# Fitting a nanobody to the helices of an anti-sigma factor antagonist

A phenylalanine sits among leucines and isoleucines on a helical face of our target, an anti-sigma factor antagonist from Bacteroidota. Serines, an arginine and a lysine share this oily surface, so a binder meets hydrocarbon, hydrogen-bonding groups and positive charge at close quarters.

Target sequence: MILIETNNEKAIIIEIRGRLDTTNFSQLEQKIMGHIEAGKIDILIDCSAMDYVSSSGLRIFLIALKKITALNGQFVLCGLMDNIREIFEISGFTSIFKIYDDQQTALHTF

Starting nanobody: EVQLVESGGGLVQAGGSLRLSCVASGIMDDDDLMAWYRQPPGNERDWVATILAEETLYADSVKGRFTVSRDNAKNTLYLQMNSLEPEDTATYYCWDGENNIWGQGTLVTVSS

Modelled complex:
């Protein structure tokens, strides 16, 4: 898994490349929590190159959403691949996450 | 290969309670994403509840009446259904998000 971070005026953008799984989910958690602790509470996760997510990885998204919402920030996802989007739909996650097709669309909502 | 078997369905009077079980043949852990669905007669499957670790989500139609939980030592997902209404009549399915598989379902009939 490779994490690529961009800081723009609207949000911290974290791109996930590869697999988000039980062997590496803590790397993403530490990066998100570090930003939250530094007062950066508007975060976009670009999932367009993420080809797999485990339940442990999904848990990090839920924890981040909960913390950021409590701080009146925004936690947004974009670019979910079709098989992953299906899991979000079946799980009811589409009712609680803000999910967009790409970064450009997502960044307009910050 | 993981298999899911639902049980605990049956006939119950309106206002009654029922607890459904979904036993997984594989190892279940706290981070497994799992859900309950229901299919009323002649209708599509509708989402009921989801559990991931300590987080639970519910459809509006069941909030306050239904509770999803799990016992990882028994590899079992539960759905506690209280204050049942005739509209809750359906075949209830459990879903495992890790493997994207469904159980065969258990029928719940709520009589008025």

Every structure and outcome here is computed, with each verdict coming from a modelled interface rather than a laboratory measurement. Numbering is sequential along each chain, not by an antibody scheme.

The phenylalanine is target F93. The nanobody's CDR2 loop covers it along with target L58, R59 and L62, while CDR1 meets target S55 and S56. Framework and CDR3 residues lie against target I87, I90 and S91. Each mutant is built from, and compared with, the best design so far: the incumbent.

## CDR2 and the surface around target F93

The first mutant carries T50→Y in CDR2 and comes out far behind in the prediction. Binder T50 rests against target S91 and hydrogen-bonds to its backbone. With tyrosine there, the nanobody cannot be placed reliably, suggesting that the ring is too large for such a close approach.

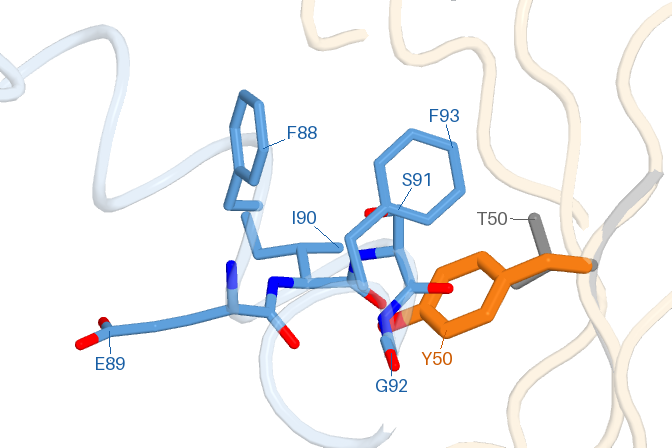
T50→Y overlaid on the earlier pose near target I90, S91 and F93, with the old side chain gray, the new one orange and target residues blue. Here and below, any dashes link polar atoms that lie close in one sampled model; a bond that most other predictions lack is treated as absent in the text.

Together, L33→F, L52→K and A53→I are predicted to weaken binding greatly. Binder L33 touches target S91 and F93, A53 meets target R59, and L52 nestles among target S55, L58, R59, L62 and F93. No dependable pose emerges. Lysine may be unwelcome between leucines and an arginine, though its effect is not isolated.

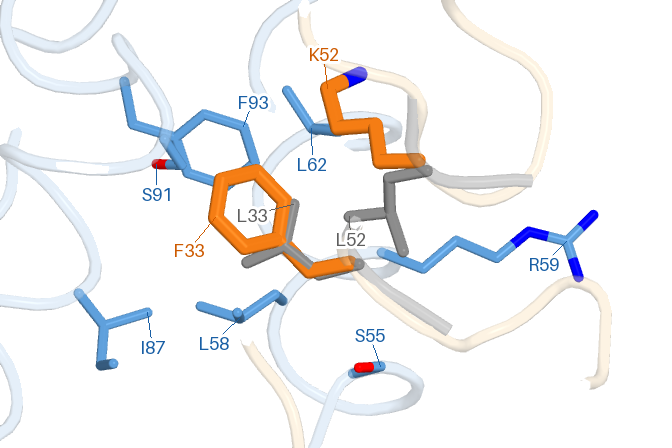
L33→F and L52→K overlaid on the earlier pose, beside target L58, R59, S91 and F93.

With T50→S, E55→F and L57→F, predicted binding is about the same, and the incumbent stays. Serine keeps the hydrogen bond to the backbone of target S91 but loses threonine's packing. Binder F55 trades a salt bridge with target K66 for packing against R59, L62, I63 and K66, while binder F57 adds target L62 to leucine's contacts with F93 and I96. Gains and losses may cancel.

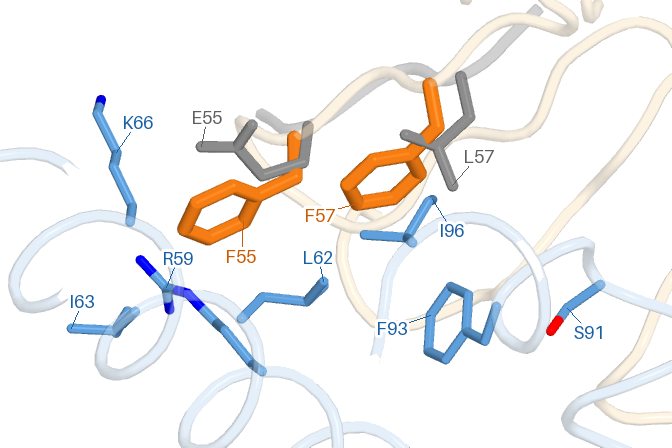
E55→F and L57→F with target L62, I63, K66, F93 and I96.

Combining D31→N, L57→R and N100→K makes predicted binding much weaker. Binder residue 31 gives up hydrogen bonds to target S55 and S56, instead touching S56 and bonding to R59. Binder R57 retains target I96 but loses F93, and binder K100 still meets target I87. Lost hydrophobic contact could matter, as could adding positive charge opposite a basic surface.

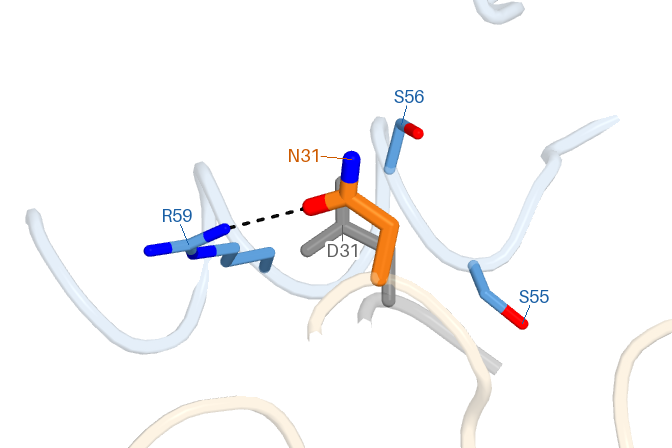
D31→N beside target S55, S56 and R59.

The pair D32→Y and L52→D comes out far behind in the prediction. Binder D32 only grazes target S55, whereas L52 lies against the target's hydrophobic cluster. The mutant's placement is uncertain, but a short, charged aspartate is plausibly a poor substitute for leucine there.

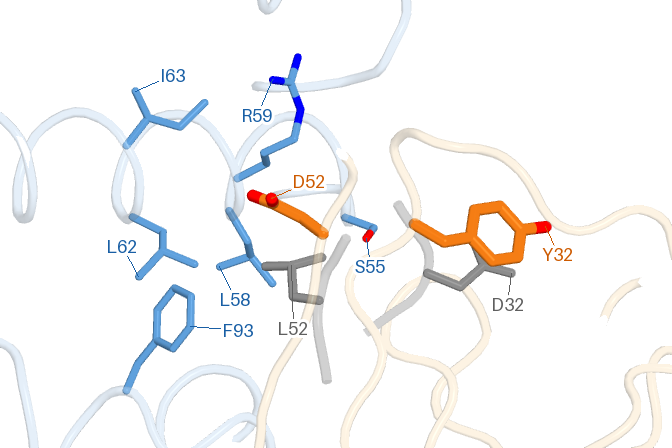
L52→D and D32→Y with target S55, L58, R59, L62 and F93.

Next, L52→D appears with D31→G and N100→Y, and predicted binding is much weaker. In the incumbent, D31 hydrogen-bonds to target S55 and S56, and N100 touches target I87. No trustworthy pose shows what replaces these contacts. The shared aspartate is a natural suspect, despite having target R59 nearby as a possible partner.

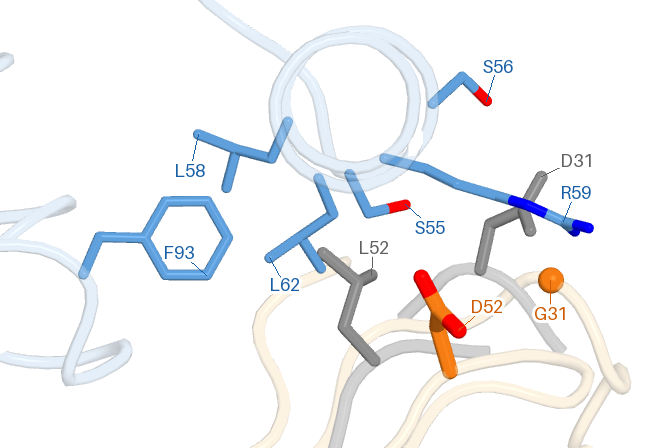
L52→D and D31→G near target S55, S56, R59 and F93.

The replacements A53→K, E55→Q and L57→W are predicted to weaken binding sharply. They put lysine where alanine met target R59, neutralize the partner of target K66, and enlarge the side chain over target F93 and I96. Repulsion or crowding could be responsible, but the modelled complex is too uncertain to tell.

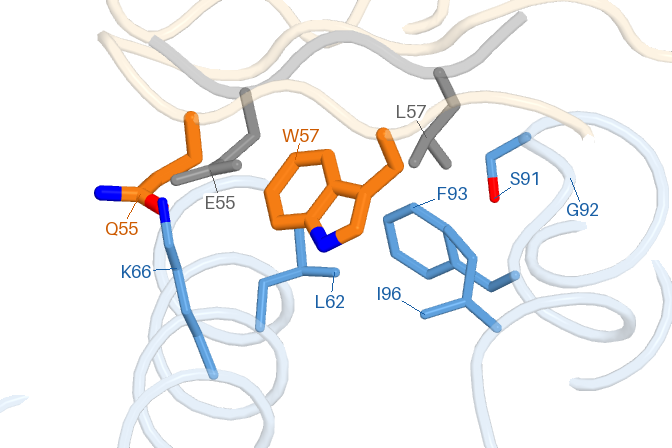
L57→W and E55→Q with target L62, K66, F93 and I96.

A mutant bearing L33→Y and G97→M falls far behind in the prediction. Binder L33 lies against target S91 and F93, with a backbone hydrogen bond to S55, while G97 in CDR3 just brushes target I87. Both replacements add bulk where room may be scarce, and no convincing pose results.

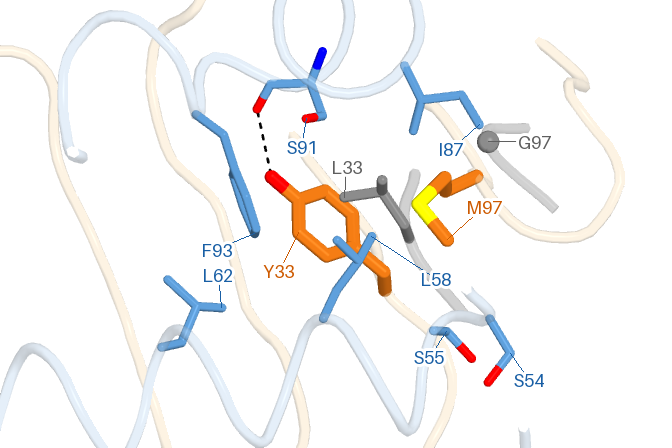
L33→Y and G97→M near target S55, I87, S91 and F93.

On its own, L57→Y leaves predicted binding essentially unchanged and is not kept. Tyrosine preserves the contacts with target F93 and I96 and reaches L62, while binder E54 loses its salt bridge to target R59. An aromatic ring apparently fits here without offering a net benefit.

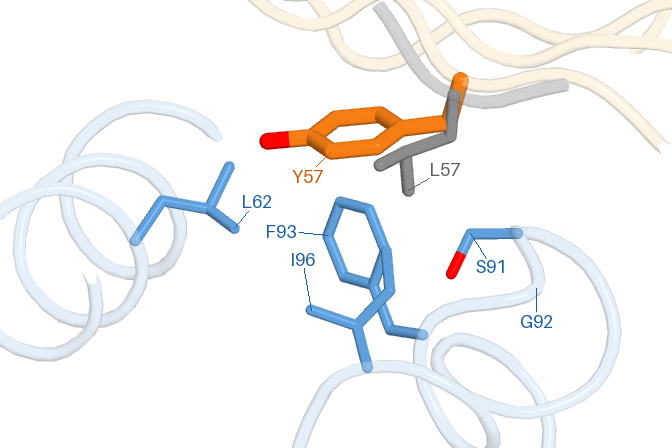
L57→Y beside target L62, F93 and I96.

Predicted binding is much weaker when L52→Y is paired with E55→R. The mutant has no reliable placement, so the old contacts supply the clues. Tyrosine may overfill leucine's space by target L58 and F93, and arginine reverses the charge that paired with target K66.

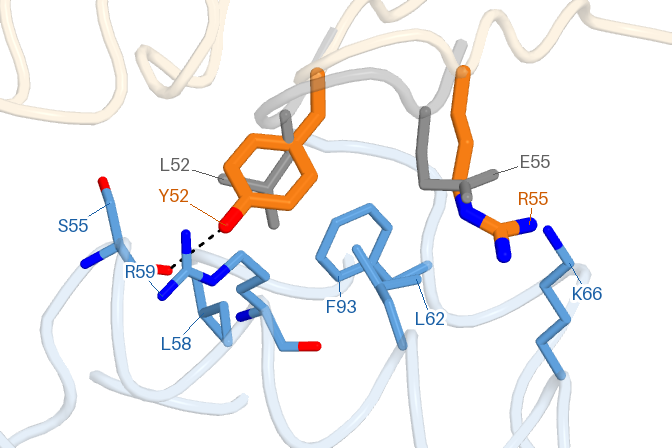
L52→Y and E55→R with target L58, R59, L62, K66 and F93.

## The loops around target S55 and R59

The mutant with D29→T, L57→I and G97→N comes out ahead in the prediction and becomes the incumbent. Binder residue 29 has no consistent target contact before or after, and I57 covers target F93 and I96 as leucine did. Binder N97 only skims target S55 and I87, while binder W95 loses its contact with I87. These contacts do not explain the gain, and all three replacements carry forward together.

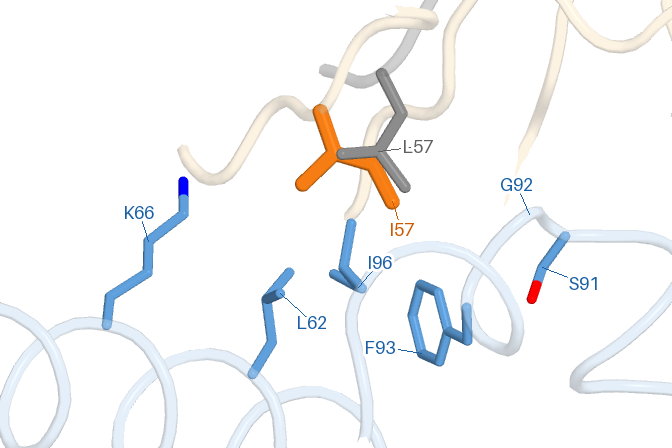
L57→I near target L62, F93 and I96.

Made alone on this incumbent, L52→Y is predicted to weaken binding greatly. Leucine here lies against target S55, L58 and R59, whereas tyrosine yields no credible pose. This time the loss belongs to one replacement, probably because a long, rigid ring cannot occupy leucine's niche.

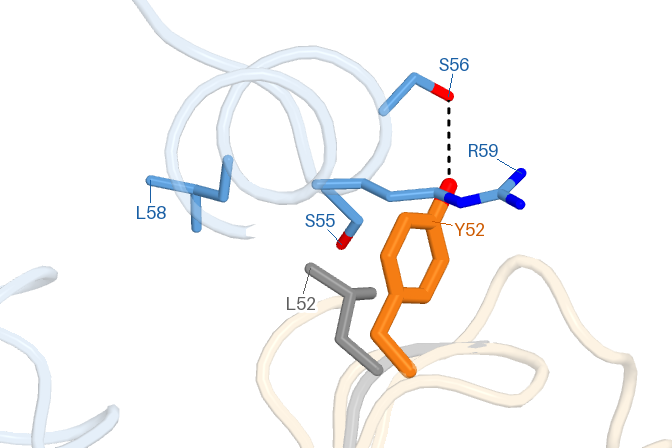
L52→Y with target S55, S56, L58 and R59.

At the same position, L52→I comes out about level in the prediction, so leucine stays. Isoleucine keeps target L58 and R59 but loses S55, and binder I57 picks up target L62. The niche seems to tolerate different branching when size and hydrophobicity are preserved.

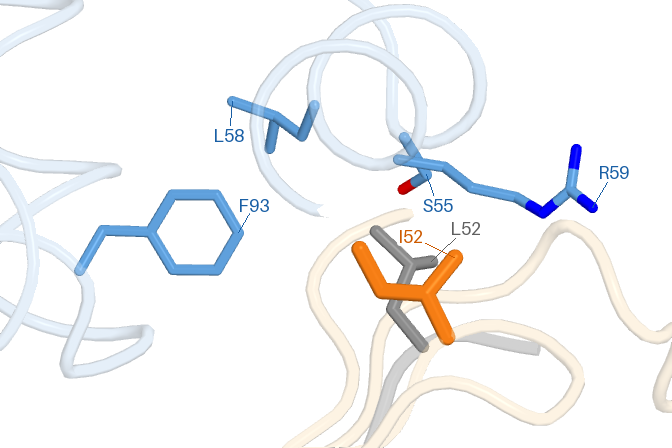
L52→I beside target S55, L58, R59 and F93.

With L33→I, L52→G and I57→V, predicted binding is far weaker. Binder residue 33 shifts from target S91 and F93 to S55 and R59. Glycine loses leucine's packing and scarcely reaches target L62, while valine keeps target I96 but not F93. New polar contacts, including a salt bridge from binder D31 to target R59, apparently cannot make up for uncovering the hydrophobic patch.

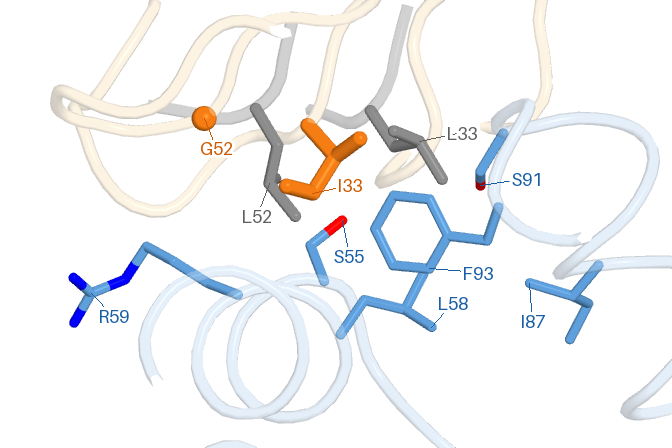
L33→I and L52→G with target S55, R59, S91 and F93.

The combination of L52→T, E55→W and W95→N lands far behind in the prediction. It shrinks the side chain facing target L58, removes the charge paired with target K66, and takes a broad ring away from target I90 and S91. The resulting pose is unreliable, and any of these could contribute.

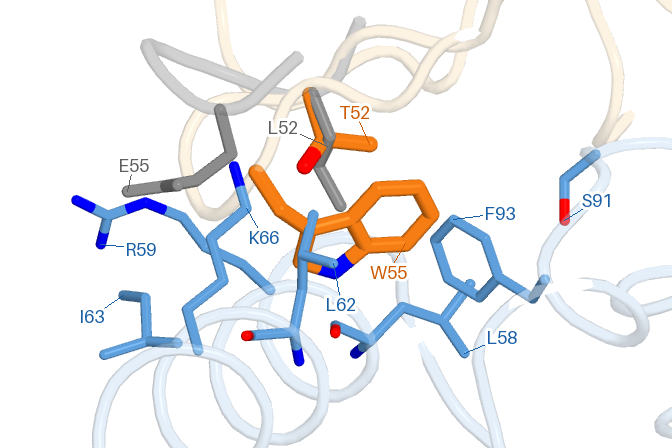
E55→W and L52→T overlaid on the earlier pose, near target L58, R59, L62 and K66.

In CDR1, D31→M and M34→N are predicted to strengthen binding, and both join the incumbent. Binder residue 31 loses its backbone hydrogen bond to target S55, and neither new side chain holds a steady target contact. Instead, binder D32 now touches and hydrogen-bonds to target S55, and binder L52 regains target F93, although the salt bridge from binder E54 to target R59 disappears. The benefit may be indirect, through a change in loop shape.

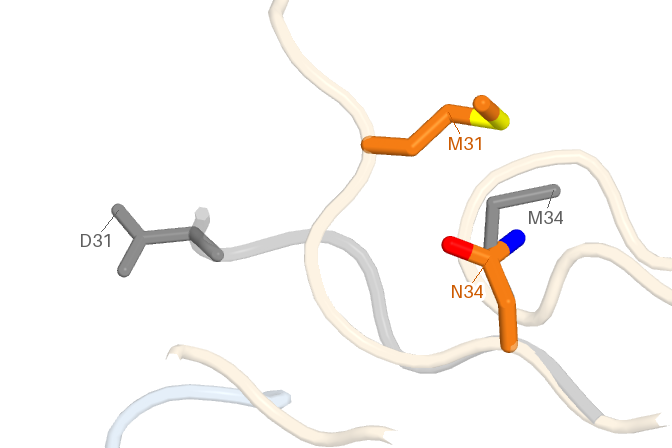
D31→M and M34→N with the old binder overlaid on the new pose and no target residue close enough to draw.

## Along the helix toward target K66

A mutant combining L52→G, A53→L and E55→Y has much weaker predicted binding. Glycine keeps only a faint touch on target S55, and binder residue 53 leaves target R59 for a backbone hydrogen bond to S55. Binder Y55 abandons target K66, bonding to S55 and lying against R59, L62 and F93. It seems to move into the space leucine vacated, while binder L33 and W95 both lose target S91.

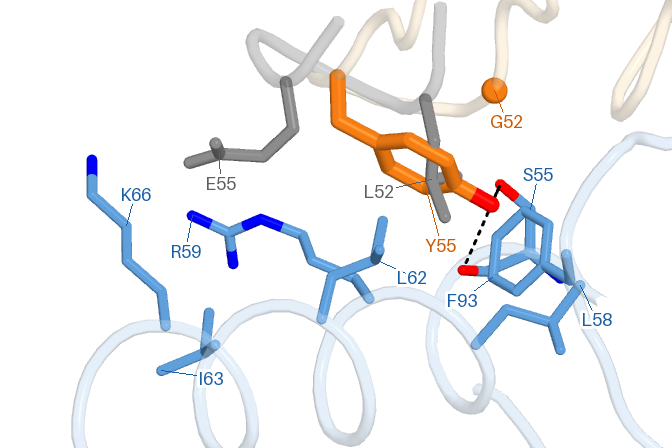
E55→Y and L52→G with target S55, R59, L62, K66 and F93.

Pairing L33→M with L52→Y puts the mutant far behind in the prediction. In the incumbent, L33 touches target S91, and L52 spans target S55, L58, R59, L62 and F93. The new complex cannot be modelled with confidence. Tyrosine's earlier effect could account for this, leaving methionine's role unknown.

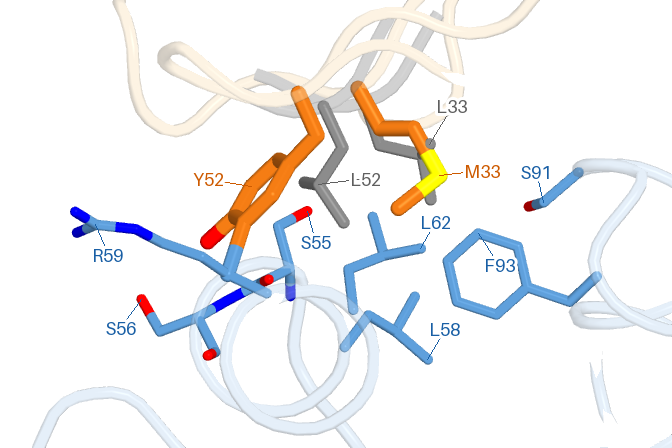
L52→Y and L33→M near target S55, L58, R59, S91 and F93.

By itself, E55→F is predicted to strengthen binding, and the mutant becomes the incumbent. Glutamate touched target L62 and formed a salt bridge with K66, whereas phenylalanine rests against L62, I63 and K66. The ring plausibly suits these aliphatic side chains, including lysine's hydrocarbon stem. Elsewhere, binder E54 regains its salt bridge to target R59 and binder E98 hydrogen-bonds to target S55, while binder Y37 loses a bond to the backbone of target E89.

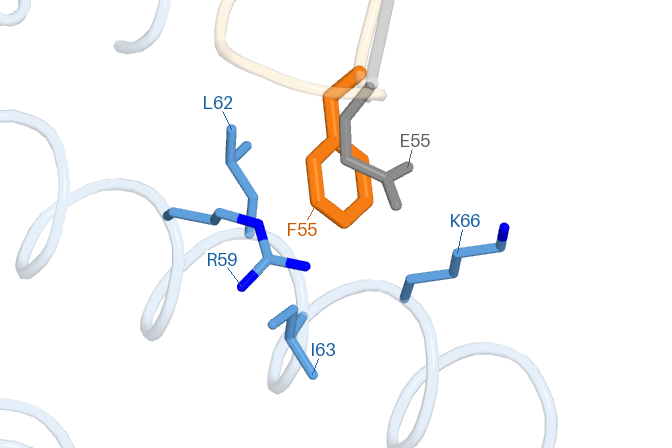
E55→F beside target R59, L62, I63 and K66.

## The whole interface

The best design overall carries D29→T, D31→M, M34→N, E55→F, L57→I and G97→N. Its predicted binding is far stronger than that of the starting nanobody, and its interface is modelled with confidence.

Final sequence: EVQLVESGGGLVQAGGSLRLSCVASGIMTDMDLNAWYRQPPGNERDWVATILAEFTIYADSVKGRFTVSRDNAKNTLYLQMNSLEPEDTATYYCWDNENNIWGQGTLVTVSS

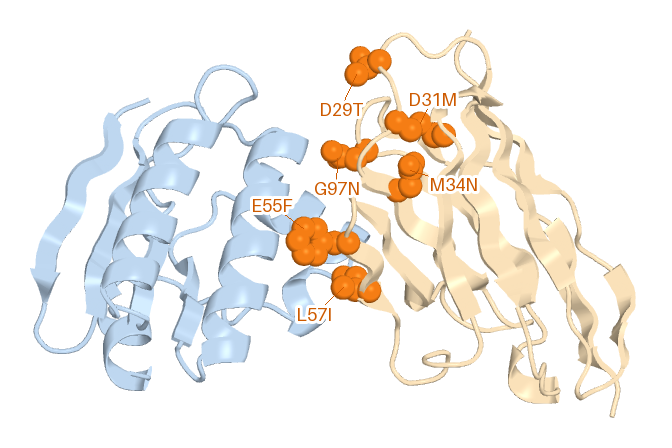
The final complex, with the target pale blue, the binder pale orange and side chains that differ from the start as orange spheres.

The predictions favor a hydrophobic CDR2 over target L58, L62 and F93. Binder position 52 wants a medium aliphatic side chain, leucine or isoleucine. With leucine in place there, phenylalanine at binder position 55 extends the packing to target I63 and does better than glutamate. Binder position 57 accepts leucine, isoleucine or tyrosine against target F93 and I96.

Around that core, the favored design keeps a small hydroxyl side chain at binder position 50 for the backbone of target S91. Binder L33, Y37, W47, W95 and W102 cover target I90 and S91, though none is tested alone. Acidic residues handle the polar rim, with binder E54 meeting target R59, and binder D32 and E98 meeting target S55.

The clearest thing to avoid is tyrosine at binder position 50 or 52, since either alone greatly weakens predicted binding. Evidence from combined replacements also argues, less firmly, against charged or smaller residues at 52, bulky rings at 33, and added positive charge in CDR2.